# Nanobody substitutions against an archaeal PqqD family protein

Target, an archaeal PqqD family protein: MLIPDDKIPVRLPVKWYFDDNIPNIIIIEYEKKFSKIESFLSKLLKSPTSVKRTLDVMNSRLWFLMDGNNNFSDIIDMMESEFKEDIIPSKQRITTSIMNFIELRLVTLLTKSEELCWSIEPFKIPNS

Starting nanobody (VHH): QVKLQESGGGLVQPGESLTLSCAVSVRGIKFNDMGWYRQAPGKQREMVASIKMFGDTDYLDSVKGRFTVSRDNTKNTVKLQMNSLKPEDTAIYYCNAQRYKNGRLLDYWGQGTQVTVSS

This is the structural model for those sequences.
Amino acid sequence: MLIPDDKIPVRLPVKWYFDDNIPNIIIIEYEKKFSKIESFLSKLLKSPTSVKRTLDVMNSRLWFLMDGNNNFSDIIDMMESEFKEDIIPSKQRITTSIMNFIELRLVTLLTKSEELCWSIEPFKIPNS
Amino acid sequence: QVKLQESGGGLVQPGESLTLSCAVSVRGIKFNDMGWYRQAPGKQREMVASIKMFGDTDYLDSVKGRFTVSRDNTKNTVKLQMNSLKPEDTAIYYCNAQRYKNGRLLDYWGQGTQVTVSS
């Protein structure tokens, strides 16, 4: 499946932040959507309904670039400059990652930057 | 419009340290390479240090071990820690940032900050 070069992948307003221990590694927290059975069991067991996902190096950089200011071709160029041979075949691998983010409802595609109407900033934990 | 602004220059004595900082006027722009160039009177501009988005660095041979470049991708800033300064380090130091847009590599430059190491 192809993403047009001029589409703008952008992260949706989910809780995310940088890992305190590993520089430039990103952690995303999002609510899992449960079926009726899963919702019942979660309530019954009082279990947490959120998922914590630590991104690998490539996906952390990709996530950071999806800020509404870079279209798909720009993202490809920037990722290739950073990872060189390690990301080849770059367009296919980056497309797969973006489509996975879209399937998880973490990313969407914009036609124009002006369509962005939500915060893309990381969650800030007060340091005092 | 993207503007780069350097700070932290000044007059120091040999062996002293300075920290240069560079801020970008637009917070949302992501850069591949950021770094520092310098130009002494009558000489060509030369690369001093560069740093890729997520950490790979390159240095001019004469500053290796004395200078350290770093960047903060969330604040869109780049810093140059200059230790053990020598009179030969006297120059105007320019911040540089590069990004890809529409298949082109775009270069952005600051106005420069003077570093003077007295002899």
């Amino acid at each position: 499946m192809l993403i047009p070069d001029d589409k703008i992948p952008v992260r949706l307003p989910v809780k995310w932040y940088f890992d305190d221990n590993i520089p430039n590694i990103i952690i995303i927290e999002y609510e899992k959507k449960f079926s009726k059975i899963e919702s019942f069991l979660s309530k019954l067991l009082k279990s947490p309904t959120s998922v914590k996902r630590t991104l690998d190096v490539m996906n952390s950089r990709l996530w950071f670039l999806m800020d509404g200011n870079n279209n798909f071709s720009d993202i490809i160029d920037m990722m290739e400059s950073e990872f060189k041979e390690d990301i080849i075949p770059s367009k296919q691998r980056i497309t797969t990652s973006i489509m996975n983010f879209i399937e998880l409802r973490l990313v969407t595609l914009l036609t124009k930057s002006e369509e962005l109407c939500w915060s893309i900033e990381p969650f800030k934990i007060p340091n005092s | 419009q993207v503007k780069l602004q350097e700070s932290g220059g000044g007059l120091v004595q040999p062996g002293e340290s300075l920290t240069l900082s560079c801020a970008v006027s637009v917070r949302g722009i992501k850069f591949n390479d950021m770094g520092w160039y310098r130009q002494a009177p009558g000489k060509q501009r030369e690369m001093v240090a560069s740093i890729k988005m997520f950490g790979d660095t390159d240095y001019l041979d004469s500053v290796k071990g004395r200078f350290t470049v770093s960047r903060d991708n969330t604040k869109n800033t780049v810093k140059l820690q200059m230790n053990s300064l020598k009179p030969e380090d006297t120059a105007i130091y320019y911040c540089n940032a590069q990004r890809y847009k529409n298949g082109r590599l775009l270069d952005y430059w600051g106005q420069g900050t003077q570093v003077t190491v007295s002899s």

The nanobody starts against a largely helical surface, where the target's Phe64, Leu65 and Met78 lie among charged residues such as Arg61, Asp67, Asp74 and Glu82. Numbering runs sequentially along each chain, without an antibody scheme.

Every structure and binding effect here is predicted, and none is measured. Each mutant is compared with the parent sequence, the best design so far, and a substitution is kept only where stated.

## p.Tyr100Asn

Problem: How does a small amide fare in place of this CDR3 ring?

Solution: The mutant underperforms in silico. The binder's Tyr100 rests against the target's Asp77, Met78 and Ser81, whereas Asn100 yields no reliable pose. The ring's broad surface probably matters.

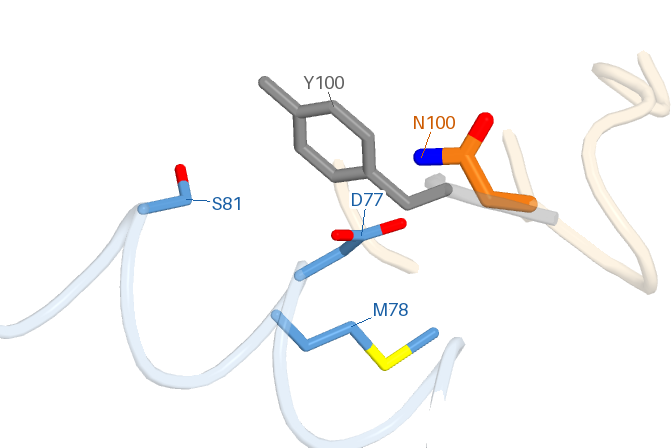
p.Tyr100Asn near target Asp77, Met78 and Ser81, with the old side chain gray, the new one orange and target residues blue. Each close-up shows one of several predicted models, with close polar atoms joined by dashes; a bond that most other predictions lack is treated as absent in the text.

## p.Gly103Asn

Problem: What follows from adding a polar side chain here in CDR3?

Solution: The prediction hardly moves. Glycine only grazes the target's Asp77, while asparagine hydrogen-bonds to its Ser73, apparently too peripherally to help.

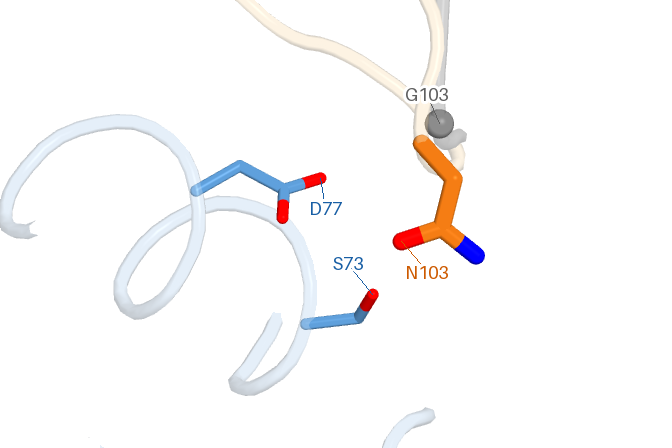
p.Gly103Asn near target Ser73 and Asp77.

## p.Lys30Asp

Problem: What does reversing this CDR1 charge do?

Solution: The calculation favors the mutant, which becomes the parent sequence. Lysine lies against the target's Phe64 and Leu65 and forms a salt bridge with its Asp67. Aspartate keeps the Leu65 contact and hydrogen-bonds to Asn70, but sits near Asp67's like charge. Charge pairing cannot explain the gain; a shorter side chain may fit better.

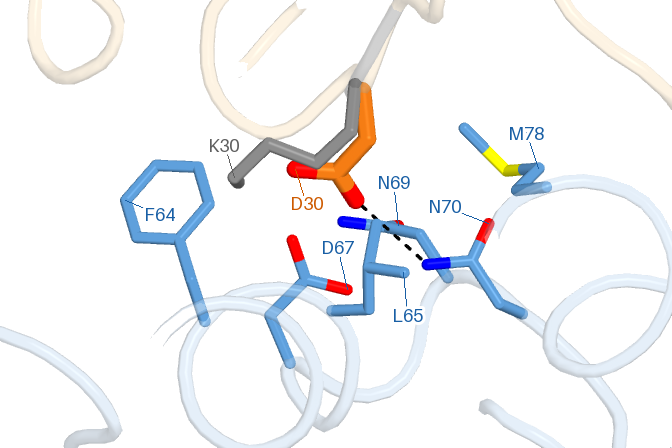
p.Lys30Asp near target Phe64, Leu65, Asp67 and Asn70.

## p.Arg99Pro

Problem: How does proline fare at this CDR3 position?

Solution: It falls far behind in the prediction. Arginine hydrogen-bonds to the target's Asn70, while the mutant has no dependable placement. Proline cannot donate that bond and may also distort the loop.

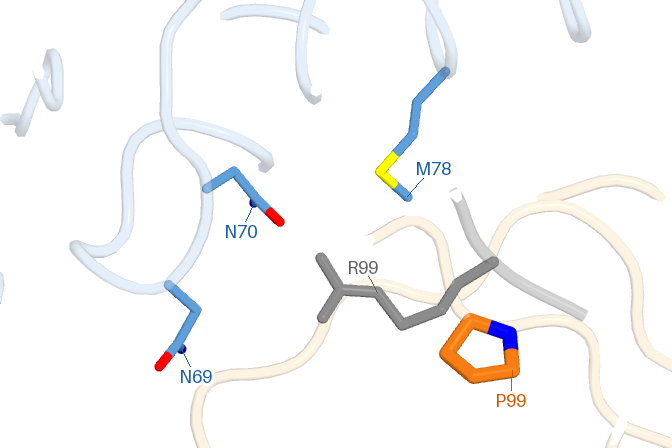
p.Arg99Pro, laid onto the earlier design's pose, near target Asn69, Asn70 and Met78.

## p.Met53Phe

Problem: What happens when this flexible CDR2 side chain becomes aromatic?

Solution: The mutant outperforms in silico and is carried forward. Methionine touches the target's Leu65 and makes a backbone hydrogen bond to its Glu82. Phenylalanine instead meets Asn24, Arg61 and Phe64, whose guanidinium and phenyl groups plausibly suit a flat ring. The binder's Asp30 also trades its Asn70 bond and Asp67 repulsion for a salt bridge with target Arg61.

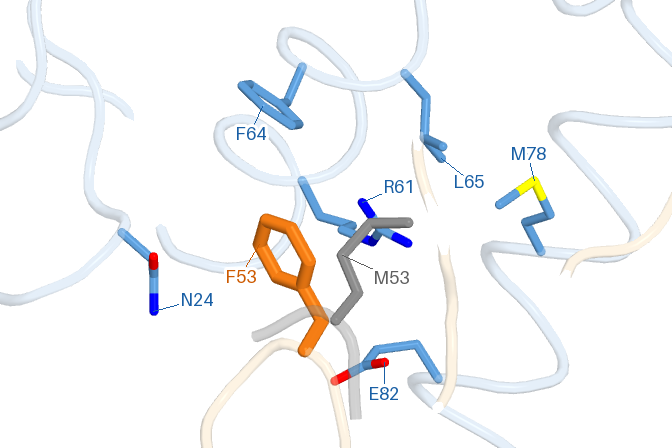
p.Met53Phe near target Asn24, Arg61, Phe64, Leu65 and Glu82.

## p.Phe53Lys

Problem: What is the effect of a positive charge at the same position?

Solution: The calculation strongly disfavors it, and no trustworthy pose emerges. Lysine probably cannot replace the ring's packing against target Asn24, Arg61 and Phe64, and Arg61 may repel it.

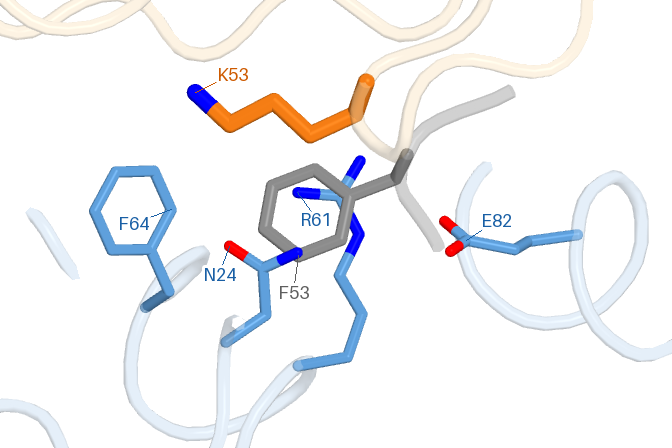
p.Phe53Lys near target Asn24, Arg61 and Phe64.

## p.Asp30Lys

Problem: How does the original CDR1 lysine fare alongside Phe53?

Solution: It comes out behind in the prediction. Lysine regains the salt bridge to target Asp67, but gives up aspartate's bridge to Arg61 and approaches the positive Arg11. The binder's Gly28 also loses its backbone bond to target Asn69.

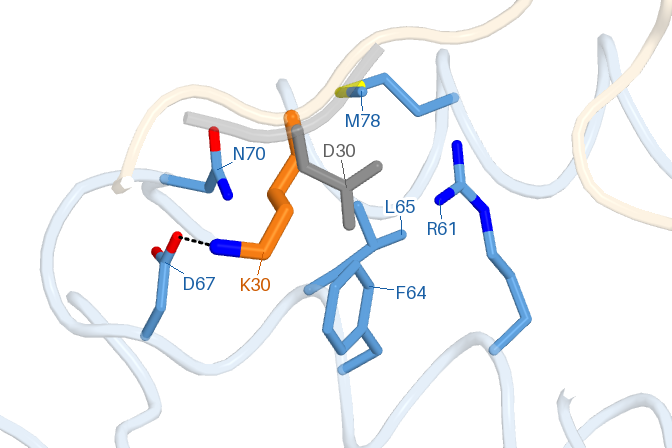
p.Asp30Lys near target Arg61, Phe64, Leu65 and Asp67.

## p.Arg27Tyr

Problem: What does replacing this CDR1 charge with a ring do?

Solution: The two designs tie in silico. Arginine pairs with the target's Glu121 but lies near its Lys124, whereas tyrosine merely brushes Glu121. Losing attraction and repulsion together may cancel out.

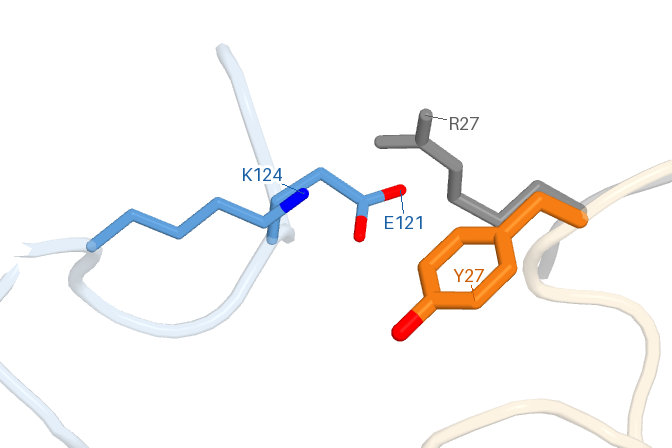
p.Arg27Tyr near target Glu121 and Lys124.

## p.Gly103Tyr

Problem: How does a bulky residue fare in place of this CDR3 glycine?

Solution: The calculation shows no clear preference. Where glycine makes only glancing contact, tyrosine hydrogen-bonds to the target's Asp5 and leans on Ser73. As with asparagine, added contacts here bring no evident benefit.

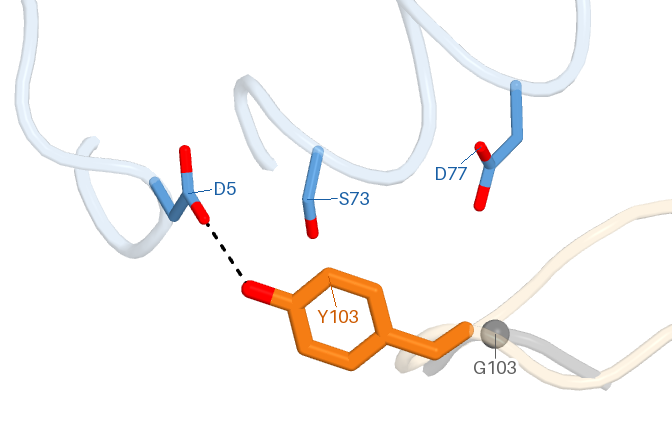
p.Gly103Tyr near target Asp5, Ser73 and Asp77.

## p.Ile29Thr

Problem: What follows from making this CDR1 residue smaller and more polar?

Solution: The mutant comes out far ahead in the prediction and becomes the parent sequence. Isoleucine scarcely reaches the target's Asn69; threonine sits against its Phe64 and makes a backbone hydrogen bond to Arg61.

Nearby, the binder's Arg27 gains contact with target Asp67 and Ile120, while Asp30 leaves Arg61 and now bonds to Asn69 and Asn70. The gain probably reflects a reseating of the loop.

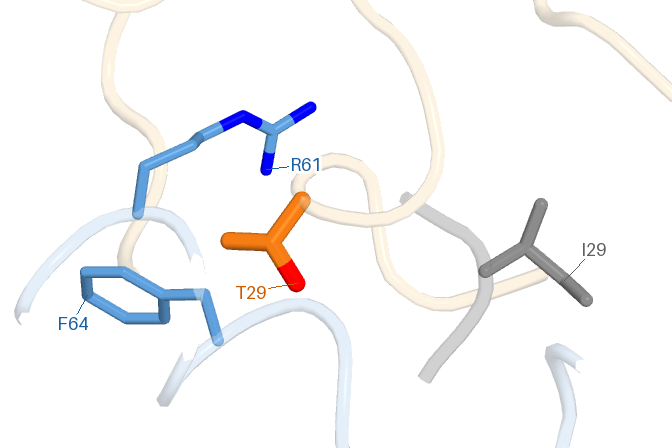
p.Ile29Thr, with the old binder laid onto the new pose, near target Arg61 and Phe64.

## p.Phe53Ile

Problem: How does a branched aliphatic residue compare with this CDR2 ring?

Solution: It underperforms badly in silico. Isoleucine still touches the target's Arg61, reaches Glu82 and makes a backbone bond to Asn24, but loses Phe64. The binder's Asp30 also loses its hydrogen bonds. Hydrophobicity without the ring seems insufficient.

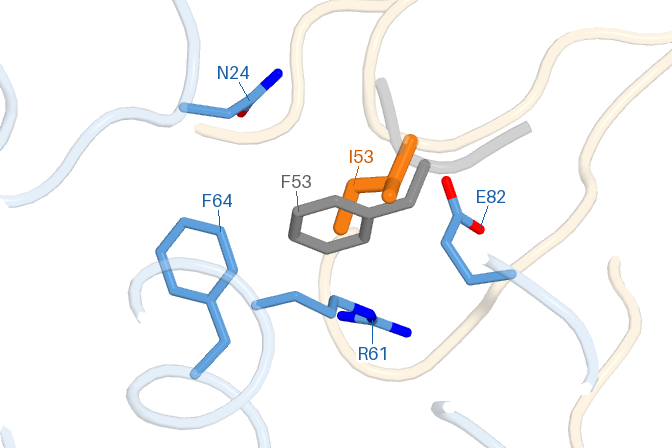
p.Phe53Ile near target Asn24, Arg61, Phe64 and Glu82.

## p.Asp30Glu

Problem: What does lengthening this CDR1 acid by one methylene do?

Solution: The mutant is heavily disfavored by the calculation. Glutamate lies against the target's Phe64 and Leu65 and stays near Asp67's like charge, without aspartate's bonds to Asn69 and Asn70. With charge unchanged, reach is the likely cause.

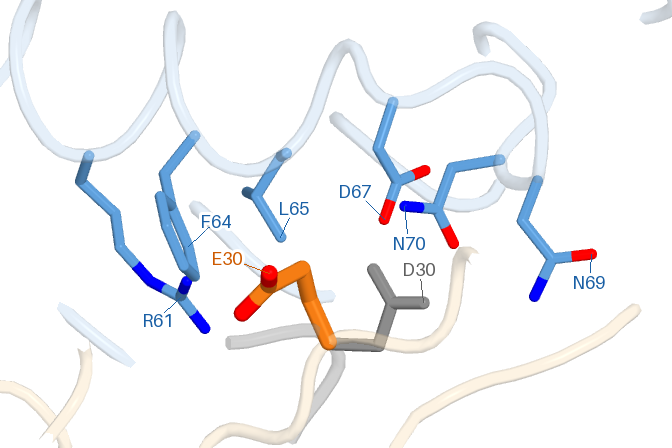
p.Asp30Glu near target Phe64, Leu65, Asp67, Asn69 and Asn70.

## p.Tyr100Phe

Problem: What happens when this CDR3 ring loses its hydroxyl?

Solution: The predicted result is essentially level. Both rings cover the target's Asp77, Met78 and Ser81. Together with the asparagine mutant, this suggests that the ring does the work.

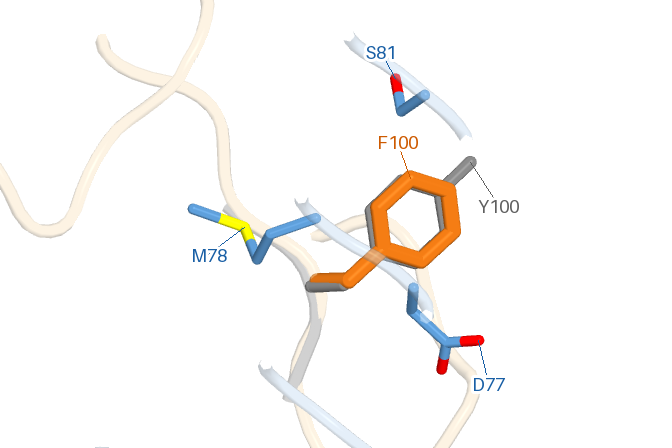
p.Tyr100Phe near target Asp77, Met78 and Ser81.

## p.Asn32Arg

Problem: How does a long, positive side chain fare here in CDR1?

Solution: The mutant trails in the prediction. Asparagine hydrogen-bonds to the target's Arg61 and the Met78 backbone. Arginine bonds to Ser81 instead, resting on Met78 and Glu82. The binder's Arg99 also loses its contacts with target Asp74 and Met78, perhaps through crowding.

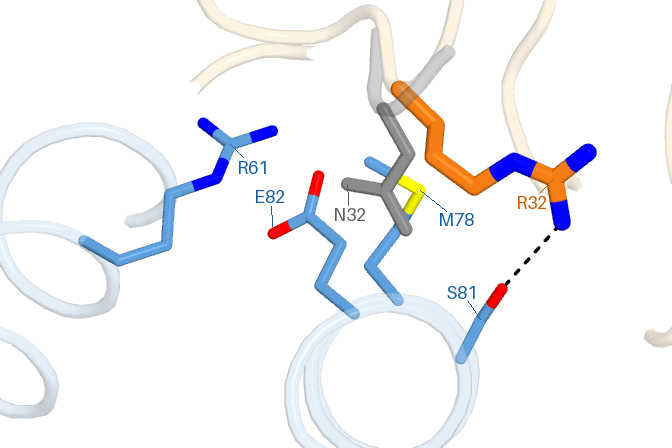
p.Asn32Arg near target Arg61, Met78, Ser81 and Glu82.

## p.Phe54Met

Problem: What does methionine do in place of this CDR2 phenylalanine?

Solution: In silico, little changes. Both residues nestle against the target's Asn24, Val57, Arg61 and Phe83, and methionine adds a backbone bond to Glu82. This spot appears to accept nonpolar bulk without a ring.

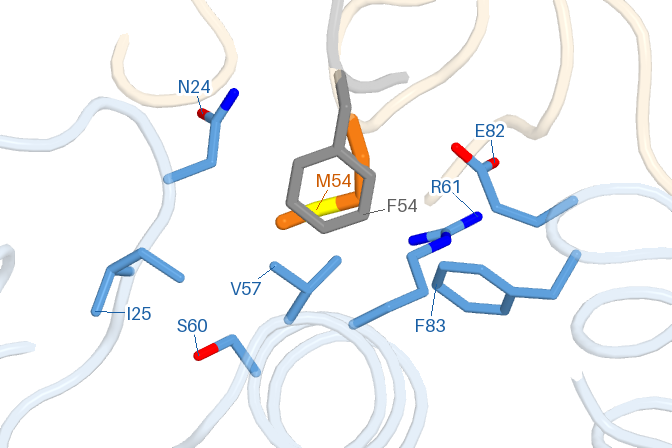
p.Phe54Met near target Asn24, Val57, Arg61, Glu82 and Phe83.

## p.Asp30Lys alongside Thr29

Problem: How does this CDR1 lysine fare with threonine as its neighbor?

Solution: It falls well behind, a large loss in the prediction. Lysine forms a salt bridge with the target's Asp67 but lacks aspartate's bonds to Asn69 and Asn70, and the binder's Arg27 loses contact with Asp67. As with glutamate, a longer chain seems to fit poorly.

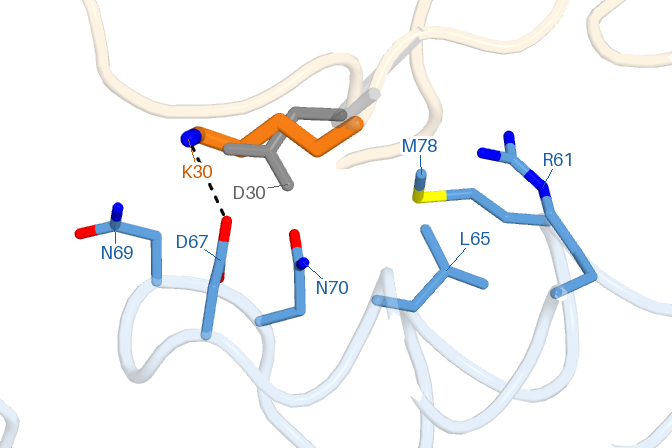
p.Asp30Lys near target Asp67, Asn69 and Asn70.

## p.Lys101Arg

Problem: What follows from exchanging one positive CDR3 residue for another?

Solution: The calculation rates them about equally. Lysine only skims the target's Asn69 and Asp74, while arginine bonds to Asn70 and the Asn69 backbone and pairs with Asp74. The binder's Arg99 loses its own Asp74 salt bridge, which may offset these gains.

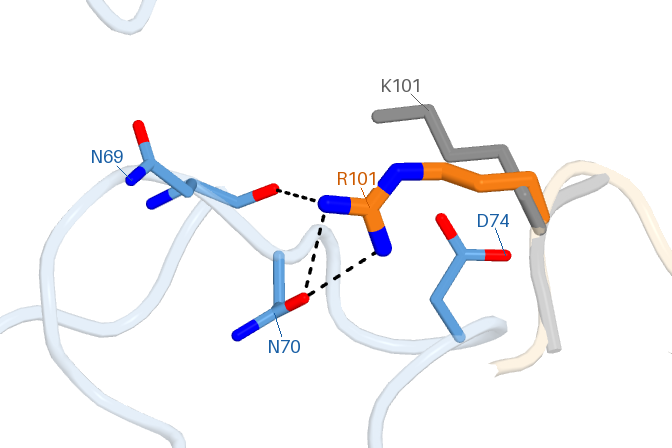
p.Lys101Arg near target Asn69, Asn70 and Asp74.

## The resulting design

The best design carries p.Ile29Thr/p.Lys30Asp/p.Met53Phe. It far outperforms the starting nanobody in silico, with a confidently modelled interface.

Final sequence: QVKLQESGGGLVQPGESLTLSCAVSVRGTDFNDMGWYRQAPGKQREMVASIKFFGDTDYLDSVKGRFTVSRDNTKNTVKLQMNSLKPEDTAIYYCNAQRYKNGRLLDYWGQGTQVTVSS

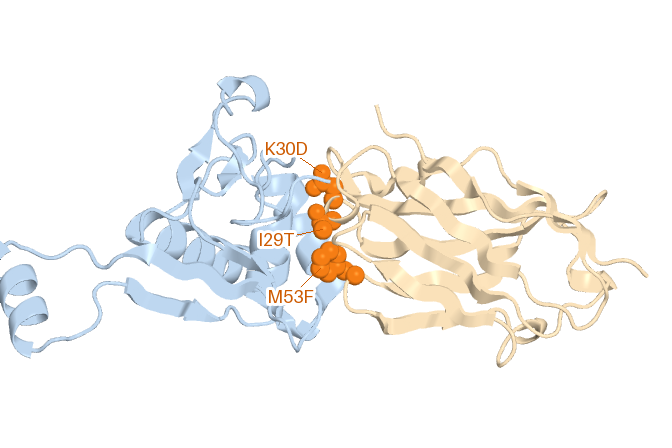
The final complex, with the target pale blue, the binder pale orange and side chains that differ from the start as orange spheres.

## What this target wants from a binder

The predictions favor an interface centered on the target's Arg61, Phe64 and Met78. In binder CDR1, they favor threonine at 29 against Phe64, a short aspartate at 30 bonding to Asn69 and Asn70, and a compact asparagine at 32 linking Arg61 and Met78.

They also favor an aromatic ring at binder position 53 against Arg61 and Phe64, and another at 100 over Met78. Position 54 accepts either bulky nonpolar residue tried, and Arg99 supplies polar contacts to target Asn70 and Asp74. Positions 27, 101 and 103 tolerate the substitutions tried without gain.

The calculation disfavors long side chains at 30 and 32, lysine or isoleucine at 53, proline at 99 and asparagine at 100. An added salt bridge or hydrogen bond does not by itself improve predicted binding, so check what the neighboring residues lose in exchange.